The starting design is a 94-residue helical minibinder that lays its third, fourth and fifth helices against a mostly helical face of its target, a STAS/SEC14 domain-containing protein from Rhodospirillales. All structures and outcomes here are computed predictions, not laboratory measurements.

Target: MLEIQPESRGDFLSVCAIGKLTDRDYRKFGPQLDRLVAEHGRVRALIDMTEFEGWTARAAWMDFILGIRHWNDFERCALIGDRSWERASAAAINALSESNIRFFTANQRREAWIWTHEKEAH

Starting binder: HRKRKRSRLLDDDDDEDDEDFSEEELEEIEEAADAMEALLKSNGVSNPEQYHYKLRAAAKKIVRVFRKNRGAHAKAELNRLLKKELKKILRELQ

The predicted pose of the binder on its target:
Amino acid sequence: MLEIQPESRGDFLSVCAIGKLTDRDYRKFGPQLDRLVAEHGRVRALIDMTEFEGWTARAAWMDFILGIRHWNDFERCALIGDRSWERASAAAINALSESNIRFFTANQRREAWIWTHEKEAH
Amino acid sequence: HRKRKRSRLLDDDDDEDDEDFSEEELEEIEEAADAMEALLKSNGVSNPEQYHYKLRAAAKKIVRVFRKNRGAHAKAELNRLLKKELKKILRELQ
């Protein structure tokens, strides 16, 4: 399940990933993300992956392509999880893109929320 | 030790290794190459279509990693490979 949460407002997107994600999940989510980016330019995201259990083969590919297509569309993106590969993936993206992606553990959920809502001073 | 593994990869930098991929995988290669081309364009690279061949070669490496289908492990490896290949292409532009 890949579900947009009711906390989502304006340019802020809260998402919960639970269990094994499928191609159906991404066919639903992709257009929703496209619409938000079209309306707001760059978005702020909090993605809770603490109950995430992987992708089907097709879903993993769709996620990867979606990531390339939106490589610079995130002002801030917080990934909440407990896995070391998430931290390494965020570091790789930050080193090449203008998107700002940070990894948070489950006990840092409040810090993730605060960080995604901070507005940059000029 | 280099002869052990993929000594043939040095000679297969072209369409010859398309036979190693299914029709679905060839579509995935083109999809990834097109996405990377669009990414280069959005980052100020003029005429990124002239690099399509190099992007396609990078996409083949990506699809080979994806073929293993390791879930979370594949994700981190795919992102590292994407970074490595894009940096290599961008360095050639300088």

Binder helices 3 and 4 surround the target's Trp61. Helix 5 crosses a hydrophobic patch formed by target Phe64, Ile68 and Trp71, and its Lys75 makes a salt bridge with target Asp63. Each trial mutates the baseline, meaning the best binder so far.

Trial 1 is E31G/F66Y. Binder Glu31 hydrogen-bonds to target Trp61 and touches Ile65, while binder Phe66 rests on target Ala57, Ala60 and Trp61. The variant scores far below the baseline and has no reliable pose. Glycine gives up the hydrogen bond and may loosen the helix, and tyrosine's hydroxyl may fit poorly against a nonpolar surface.

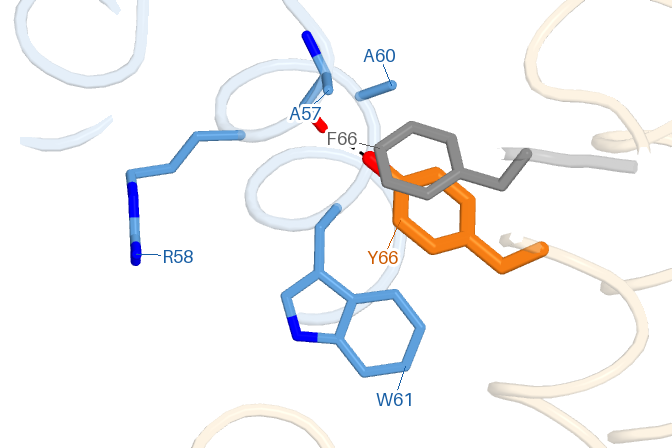
F66Y beside target Ala57, Ala60 and Trp61, with the old side chain gray, the new one orange and target residues blue. Here and below, any dashes link polar atoms that lie close in one sampled model; the text counts only contacts that most of the models share.

Trial 2, L39F/F66M/A72Q, changes binder Leu39 on target Trp71, binder Phe66 on target Trp61, and binder Ala72 on target Trp85. It scores far below the baseline. Its placement is uncertain, but losing one ring while enlarging two other side chains could spoil the fit.

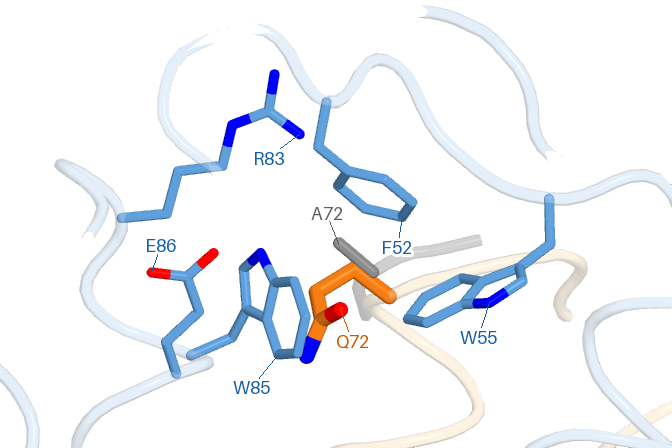
A72Q, overlaid on the earlier pose, near target Trp55 and Trp85.

Trial 3 makes A35Y/R80F/L82V/L90V. Binder Ala35 touches target Ile68, and binder Leu82 covers the hydrophobic patch. The binder's Arg80 grazes target Ala88 and Ala92, and its Leu90 has no lasting partner. The result scores far below the baseline. The new tyrosine reaches target Ile65 and Arg69, and the phenylalanine reaches target Leu96, but binder Val82 loses target Ile68. The binder shifts and drops a hydrogen bond to target Ser89, suggesting that the new contacts come at the expense of better ones.

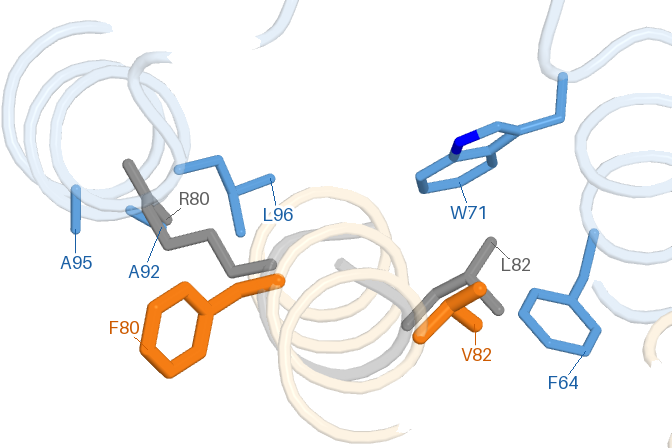
L82V and R80F near target Phe64, Trp71 and Leu96, with the old binder overlaid on the new pose.

In trial 4, E28S/M36T/L39N/L90V, the binder's Glu28 starts on target Trp61, its Met36 brushes target Ile68, and its Leu39 meets target Trp71. This set scores far below the baseline, with no dependable pose. All four side chains shrink, which may weaken packing at the interface or within the binder.

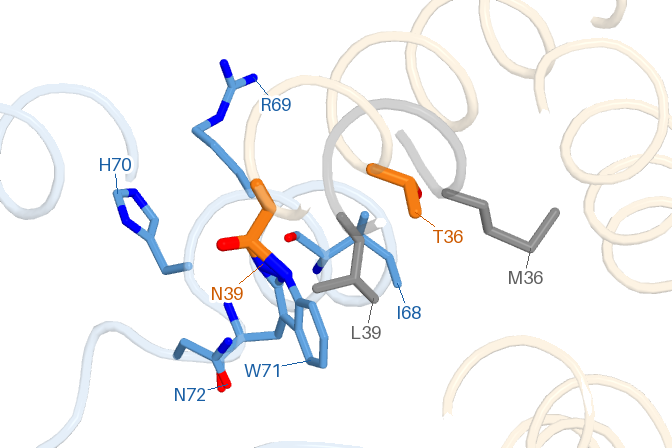
L39N and M36T beside target Ile68, Arg69 and Trp71.

Trial 5 tries A72S/K75E/L90A. Binder Ala72 and Lys75 both touch target Trp85, and the lysine also meets target Trp55 and pairs with Asp63. The design scores far below the baseline and cannot be placed reliably. One plausible cause is repulsion between the new glutamate and the target's aspartate.

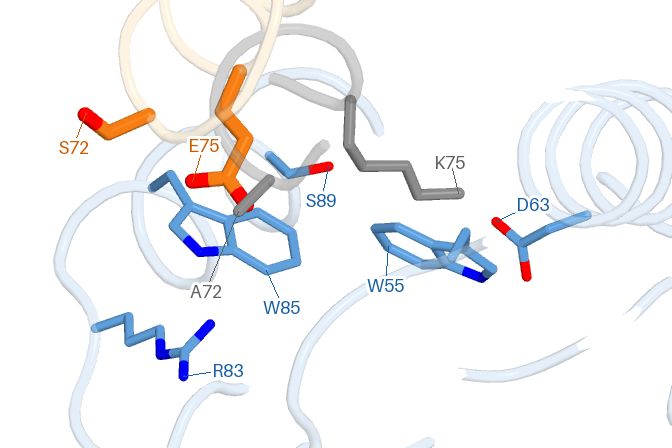
K75E and A72S, overlaid on the earlier pose, near target Trp55, Asp63 and Trp85.

Trial 6, E31N/L82Q/K87L, replaces binder Glu31 at target Trp61, binder Leu82 on the hydrophobic patch, and binder Lys87 on target Leu96. It scores far below the baseline, and no clear pose emerges. Polar glutamine probably suits the patch poorly, and asparagine may be too short to keep the bond to the tryptophan.

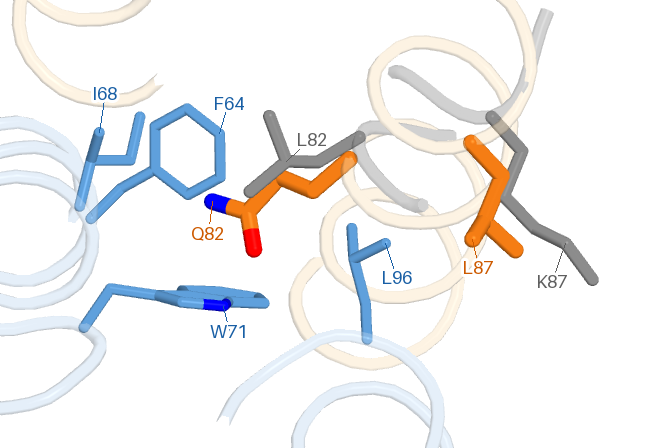
L82Q and K87L, overlaid on the earlier pose, near target Phe64, Ile68, Trp71 and Leu96.

Trial 7 is E28R/A32F, at two binder residues that lie against target Trp61. The pair scores far below the baseline. There is no trustworthy pose to inspect, though a phenyl ring in place of a methyl group could crowd the tryptophan.

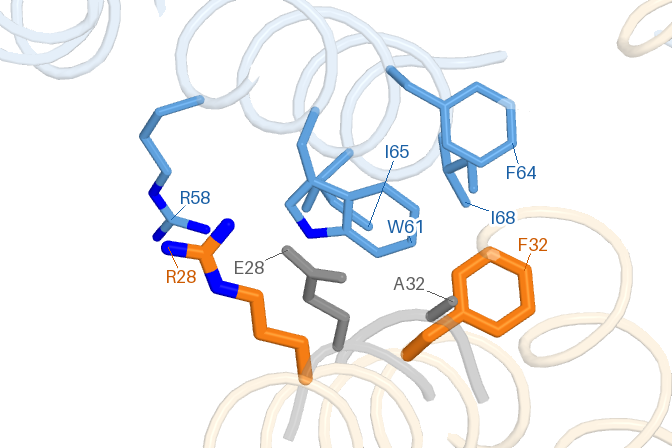
A32F and E28R, overlaid on the earlier pose, around target Arg58, Trp61 and Ile65.

Trial 8 makes L78M/L82F. Both binder leucines touch target Phe64, and the second also meets target Ile68 and Trp71. The variant scores above the baseline and replaces it. In a shifted pose, binder Met78 spans target Trp61 and Phe64, while binder Phe82 lies on target Ile68 and Trp71. A flexible chain and a broad ring may fit this aromatic surface well enough to offset contacts lost at target Trp85.

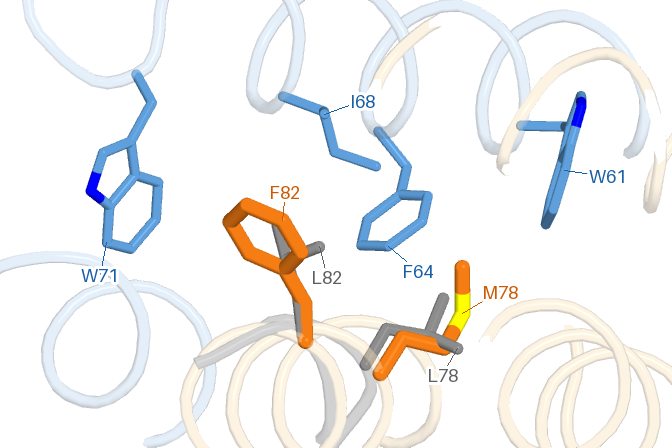
L82F and L78M against target Trp61, Phe64, Ile68 and Trp71, with the old binder overlaid on the new pose.

Trial 9 adds N79Q/L86A. Binder Asn79 now touches target Phe64, and binder Leu86 has no persistent target contact. This scores below the new baseline. Glutamine keeps the same partner, while binder Ala72 gains target Trp55 and binder Ala35 loses target Arg69. These contacts do not readily explain the drop.

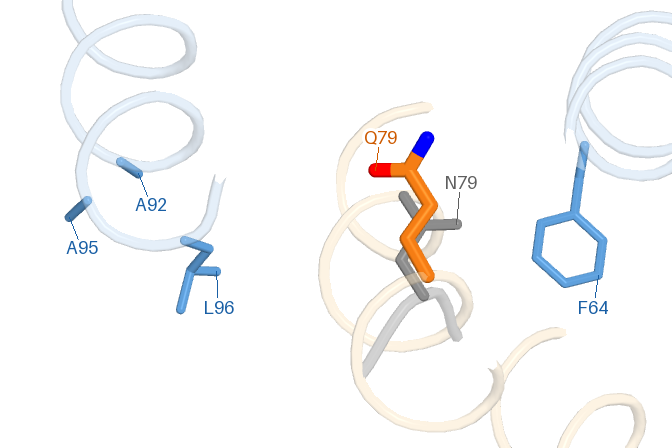
N79Q near target Phe64, Ala92 and Leu96.

Trial 10 combines E28M/L39Q/A72P/N79Q. The outgoing residues touch, respectively, target Trp61, Trp71, Ala88 (lightly) and Phe64. The combination scores above the baseline, and all four mutations carry forward. Binder Met28 stays on target Trp61, binder Gln39 hydrogen-bonds to the target backbone at Ile68 and Arg69, and binder Pro72 meets target Trp55 and Trp85. Binder Gln79 now bonds to target Ser89 and nestles against Phe64, Trp71 and Ile93. The new hydrogen bonds may help, but comparison with trial 9 suggests that what N79Q does depends on the mutations around it.

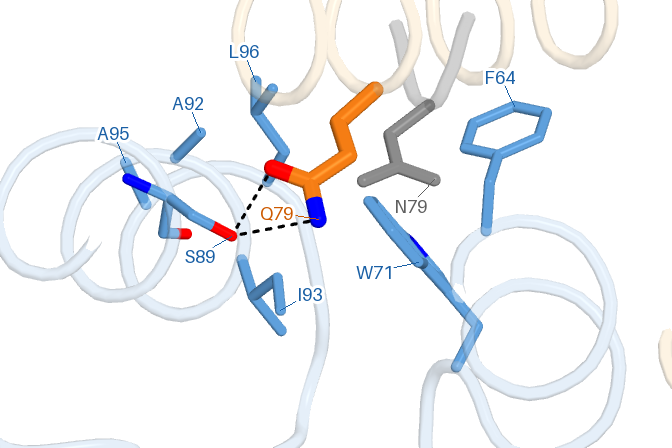
N79Q among target Phe64, Trp71, Ser89 and Ile93.

Trial 11 is M28L/Q79K/F82P/K83A. Binder Met28 touches target Trp61, binder Gln79 and Phe82 cover the hydrophobic patch, and binder Lys83 bonds to the backbone of target Leu96. The variant scores far below the baseline. The binder moves, its Lys79 ends up on target Ile101, and its salt bridges to target Arg58 disappear. Proline in the middle of helix 5 probably distorts it, whereas binder Pro72 sits near the helix's start, where proline is better tolerated.

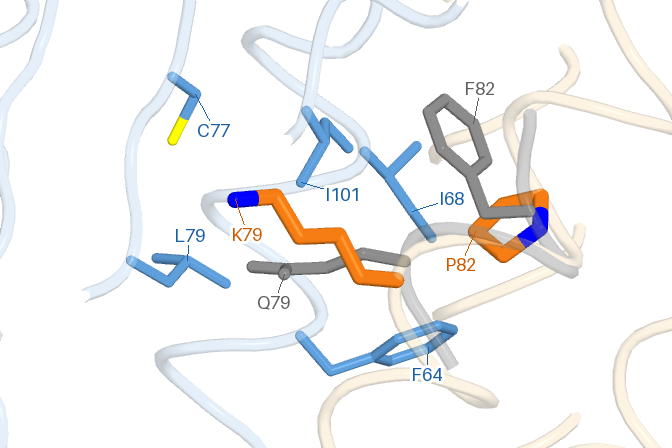
Q79K and F82P near target Phe64, Ile68 and Ile101, with the old binder overlaid on the new pose.

Trial 12 tests E31S/A35L. Binder Glu31 now pairs with target Arg58 besides contacting Trp61 and Ile65, and binder Ala35 touches target Ile68. The pair scores below the baseline. Serine keeps the hydrogen bond to target Trp61 but loses the salt bridge. Leucine spreads over target Ile65, Ile68 and Arg69, which apparently does not make up for that loss and a broken bond to target Ser89.

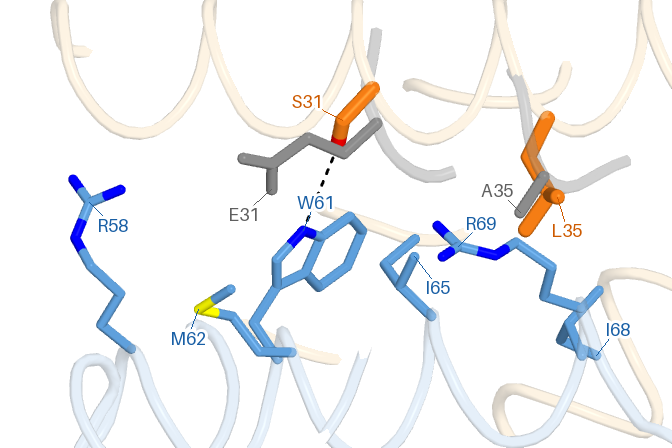
E31S and A35L beside target Arg58, Trp61, Ile65 and Ile68.

Trial 13, K75Y/M78A, swaps the binder's lysine at target Asp63 and Ser89 and its methionine on target Phe64. It scores far below the baseline. Tyrosine hydrogen-bonds to target Asp63, and both new residues touch target Phe64, but binder Phe66 leaves target Ala57 and Ala60. Redistributing bulk this way may upset the neighboring packing.

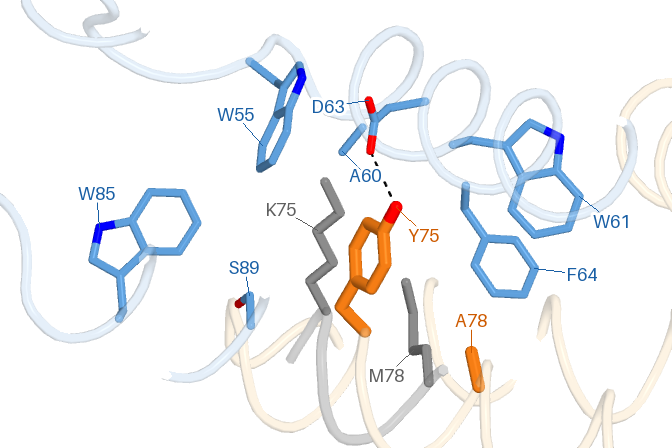
K75Y and M78A near target Trp61, Asp63 and Phe64.

Trial 14 makes E49R/K75M/K83A. Binder Glu49 has no regular target partner, binder Lys75 pairs with target Asp63, and binder Lys83 holds target Leu96. The variant scores about level with the baseline and is not kept. Methionine lies along target Trp55, Asp63 and Phe64, and alanine still touches target Leu96. Packing by a long, flexible side chain may compensate for the missing salt bridge.

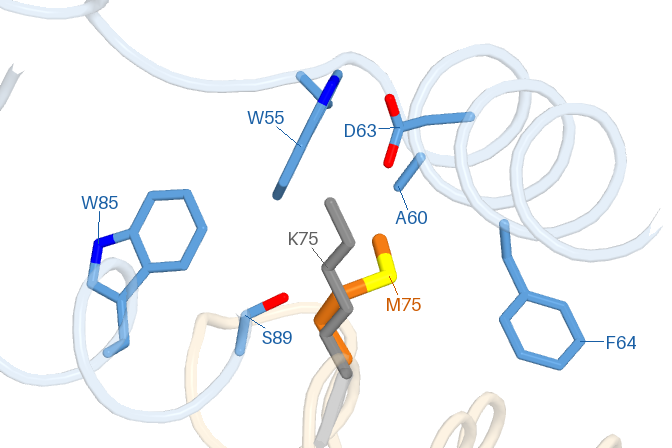
K75M beside target Trp55, Asp63 and Phe64.

Trial 15 is E31K/A35S/V63L/R70M. The first three binder residues contact target Arg58, Ile68 and Trp61, respectively, while binder Arg70 sits in a loop without a stable partner. The set scores below the baseline. In a shifted pose, serine and leucine keep their positions' partners and methionine skims target Ala60, but lysine retains only target Ile65. Reversing the charge near target Arg58 is a likely cost.

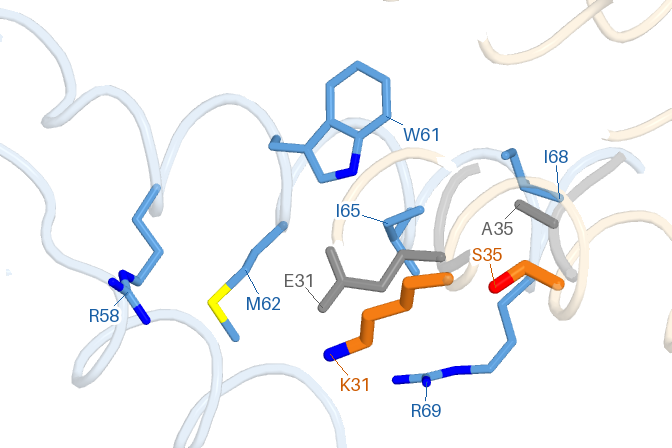
E31K and A35S near target Arg58, Trp61, Ile65 and Ile68.

Trial 16 tries D13E/A38V/A76V. Binder Asp13 and Ala38 make no sustained target contact, and binder Ala76 touches target Ala88. This design scores above the baseline and takes its place. The binder's Val76 covers target Ala88 and Ser89, its Val38 brushes target Arg69, and its Glu13 remains unengaged. Binder Glu24 also gains a salt bridge to target Arg58. The valines may fill space at the interface's edges, though no mutation is tested alone.

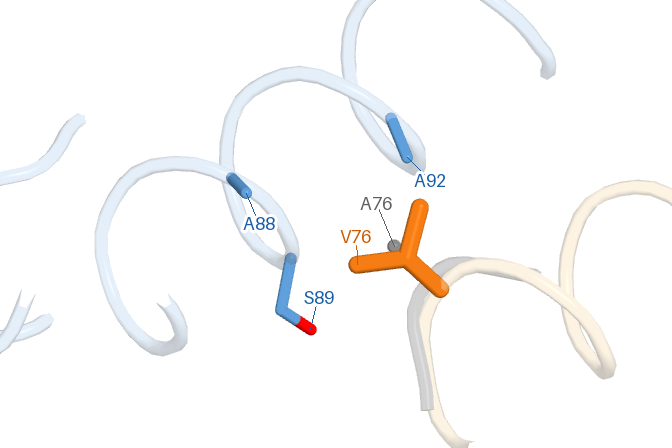
A76V against target Ala88, Ser89 and Ala92.

The best design is the one from trial 16, which carries D13E/E28M/A38V/L39Q/A72P/A76V/L78M/N79Q/L82F. It scores far above the start, and its interface is predicted with confidence.

Final binder: HRKRKRSRLLDDEDDEDDEDFSEEELEMIEEAADAMEVQLKSNGVSNPEQYHYKLRAAAKKIVRVFRKNRGPHAKVEMQRLFKKELKKILRELQ

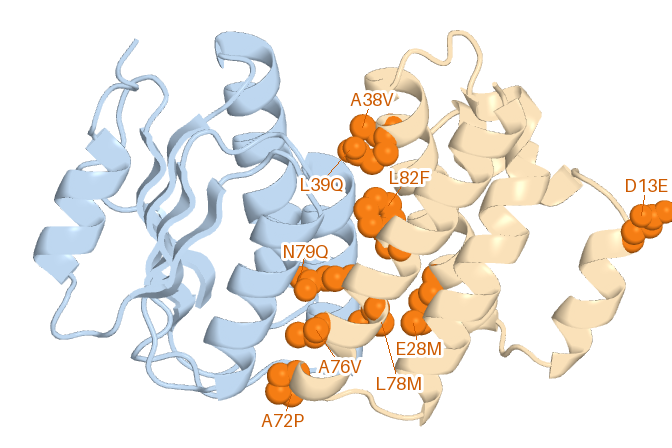
The final complex, with the target pale blue, the binder pale orange and side chains that differ from the start as orange spheres.

Because mutations always come in groups, the lessons for single positions are inferences. The predictions favor a binder that encloses target Trp61 with nonpolar side chains (binder Met28, Ala32, Ile62, Val63 and Phe66) and covers target Phe64, Ile68 and Trp71 with large hydrophobic ones (binder Met78 and Phe82). Around that core, they favor binder glutamates at 24, 27 and 31 facing target Arg58, hydrogen-bonding glutamines at 39 and 79, and compact proline and valine at 72 and 76. Binder position 75 appears to suit a long, flexible lysine or methionine.

On the binder, the predictions argue against replacing Glu31 or Phe66, adding bulk at 32 or 35, placing glutamate or tyrosine at 75, shrinking 78, and putting a small, polar or helix-breaking residue at 82.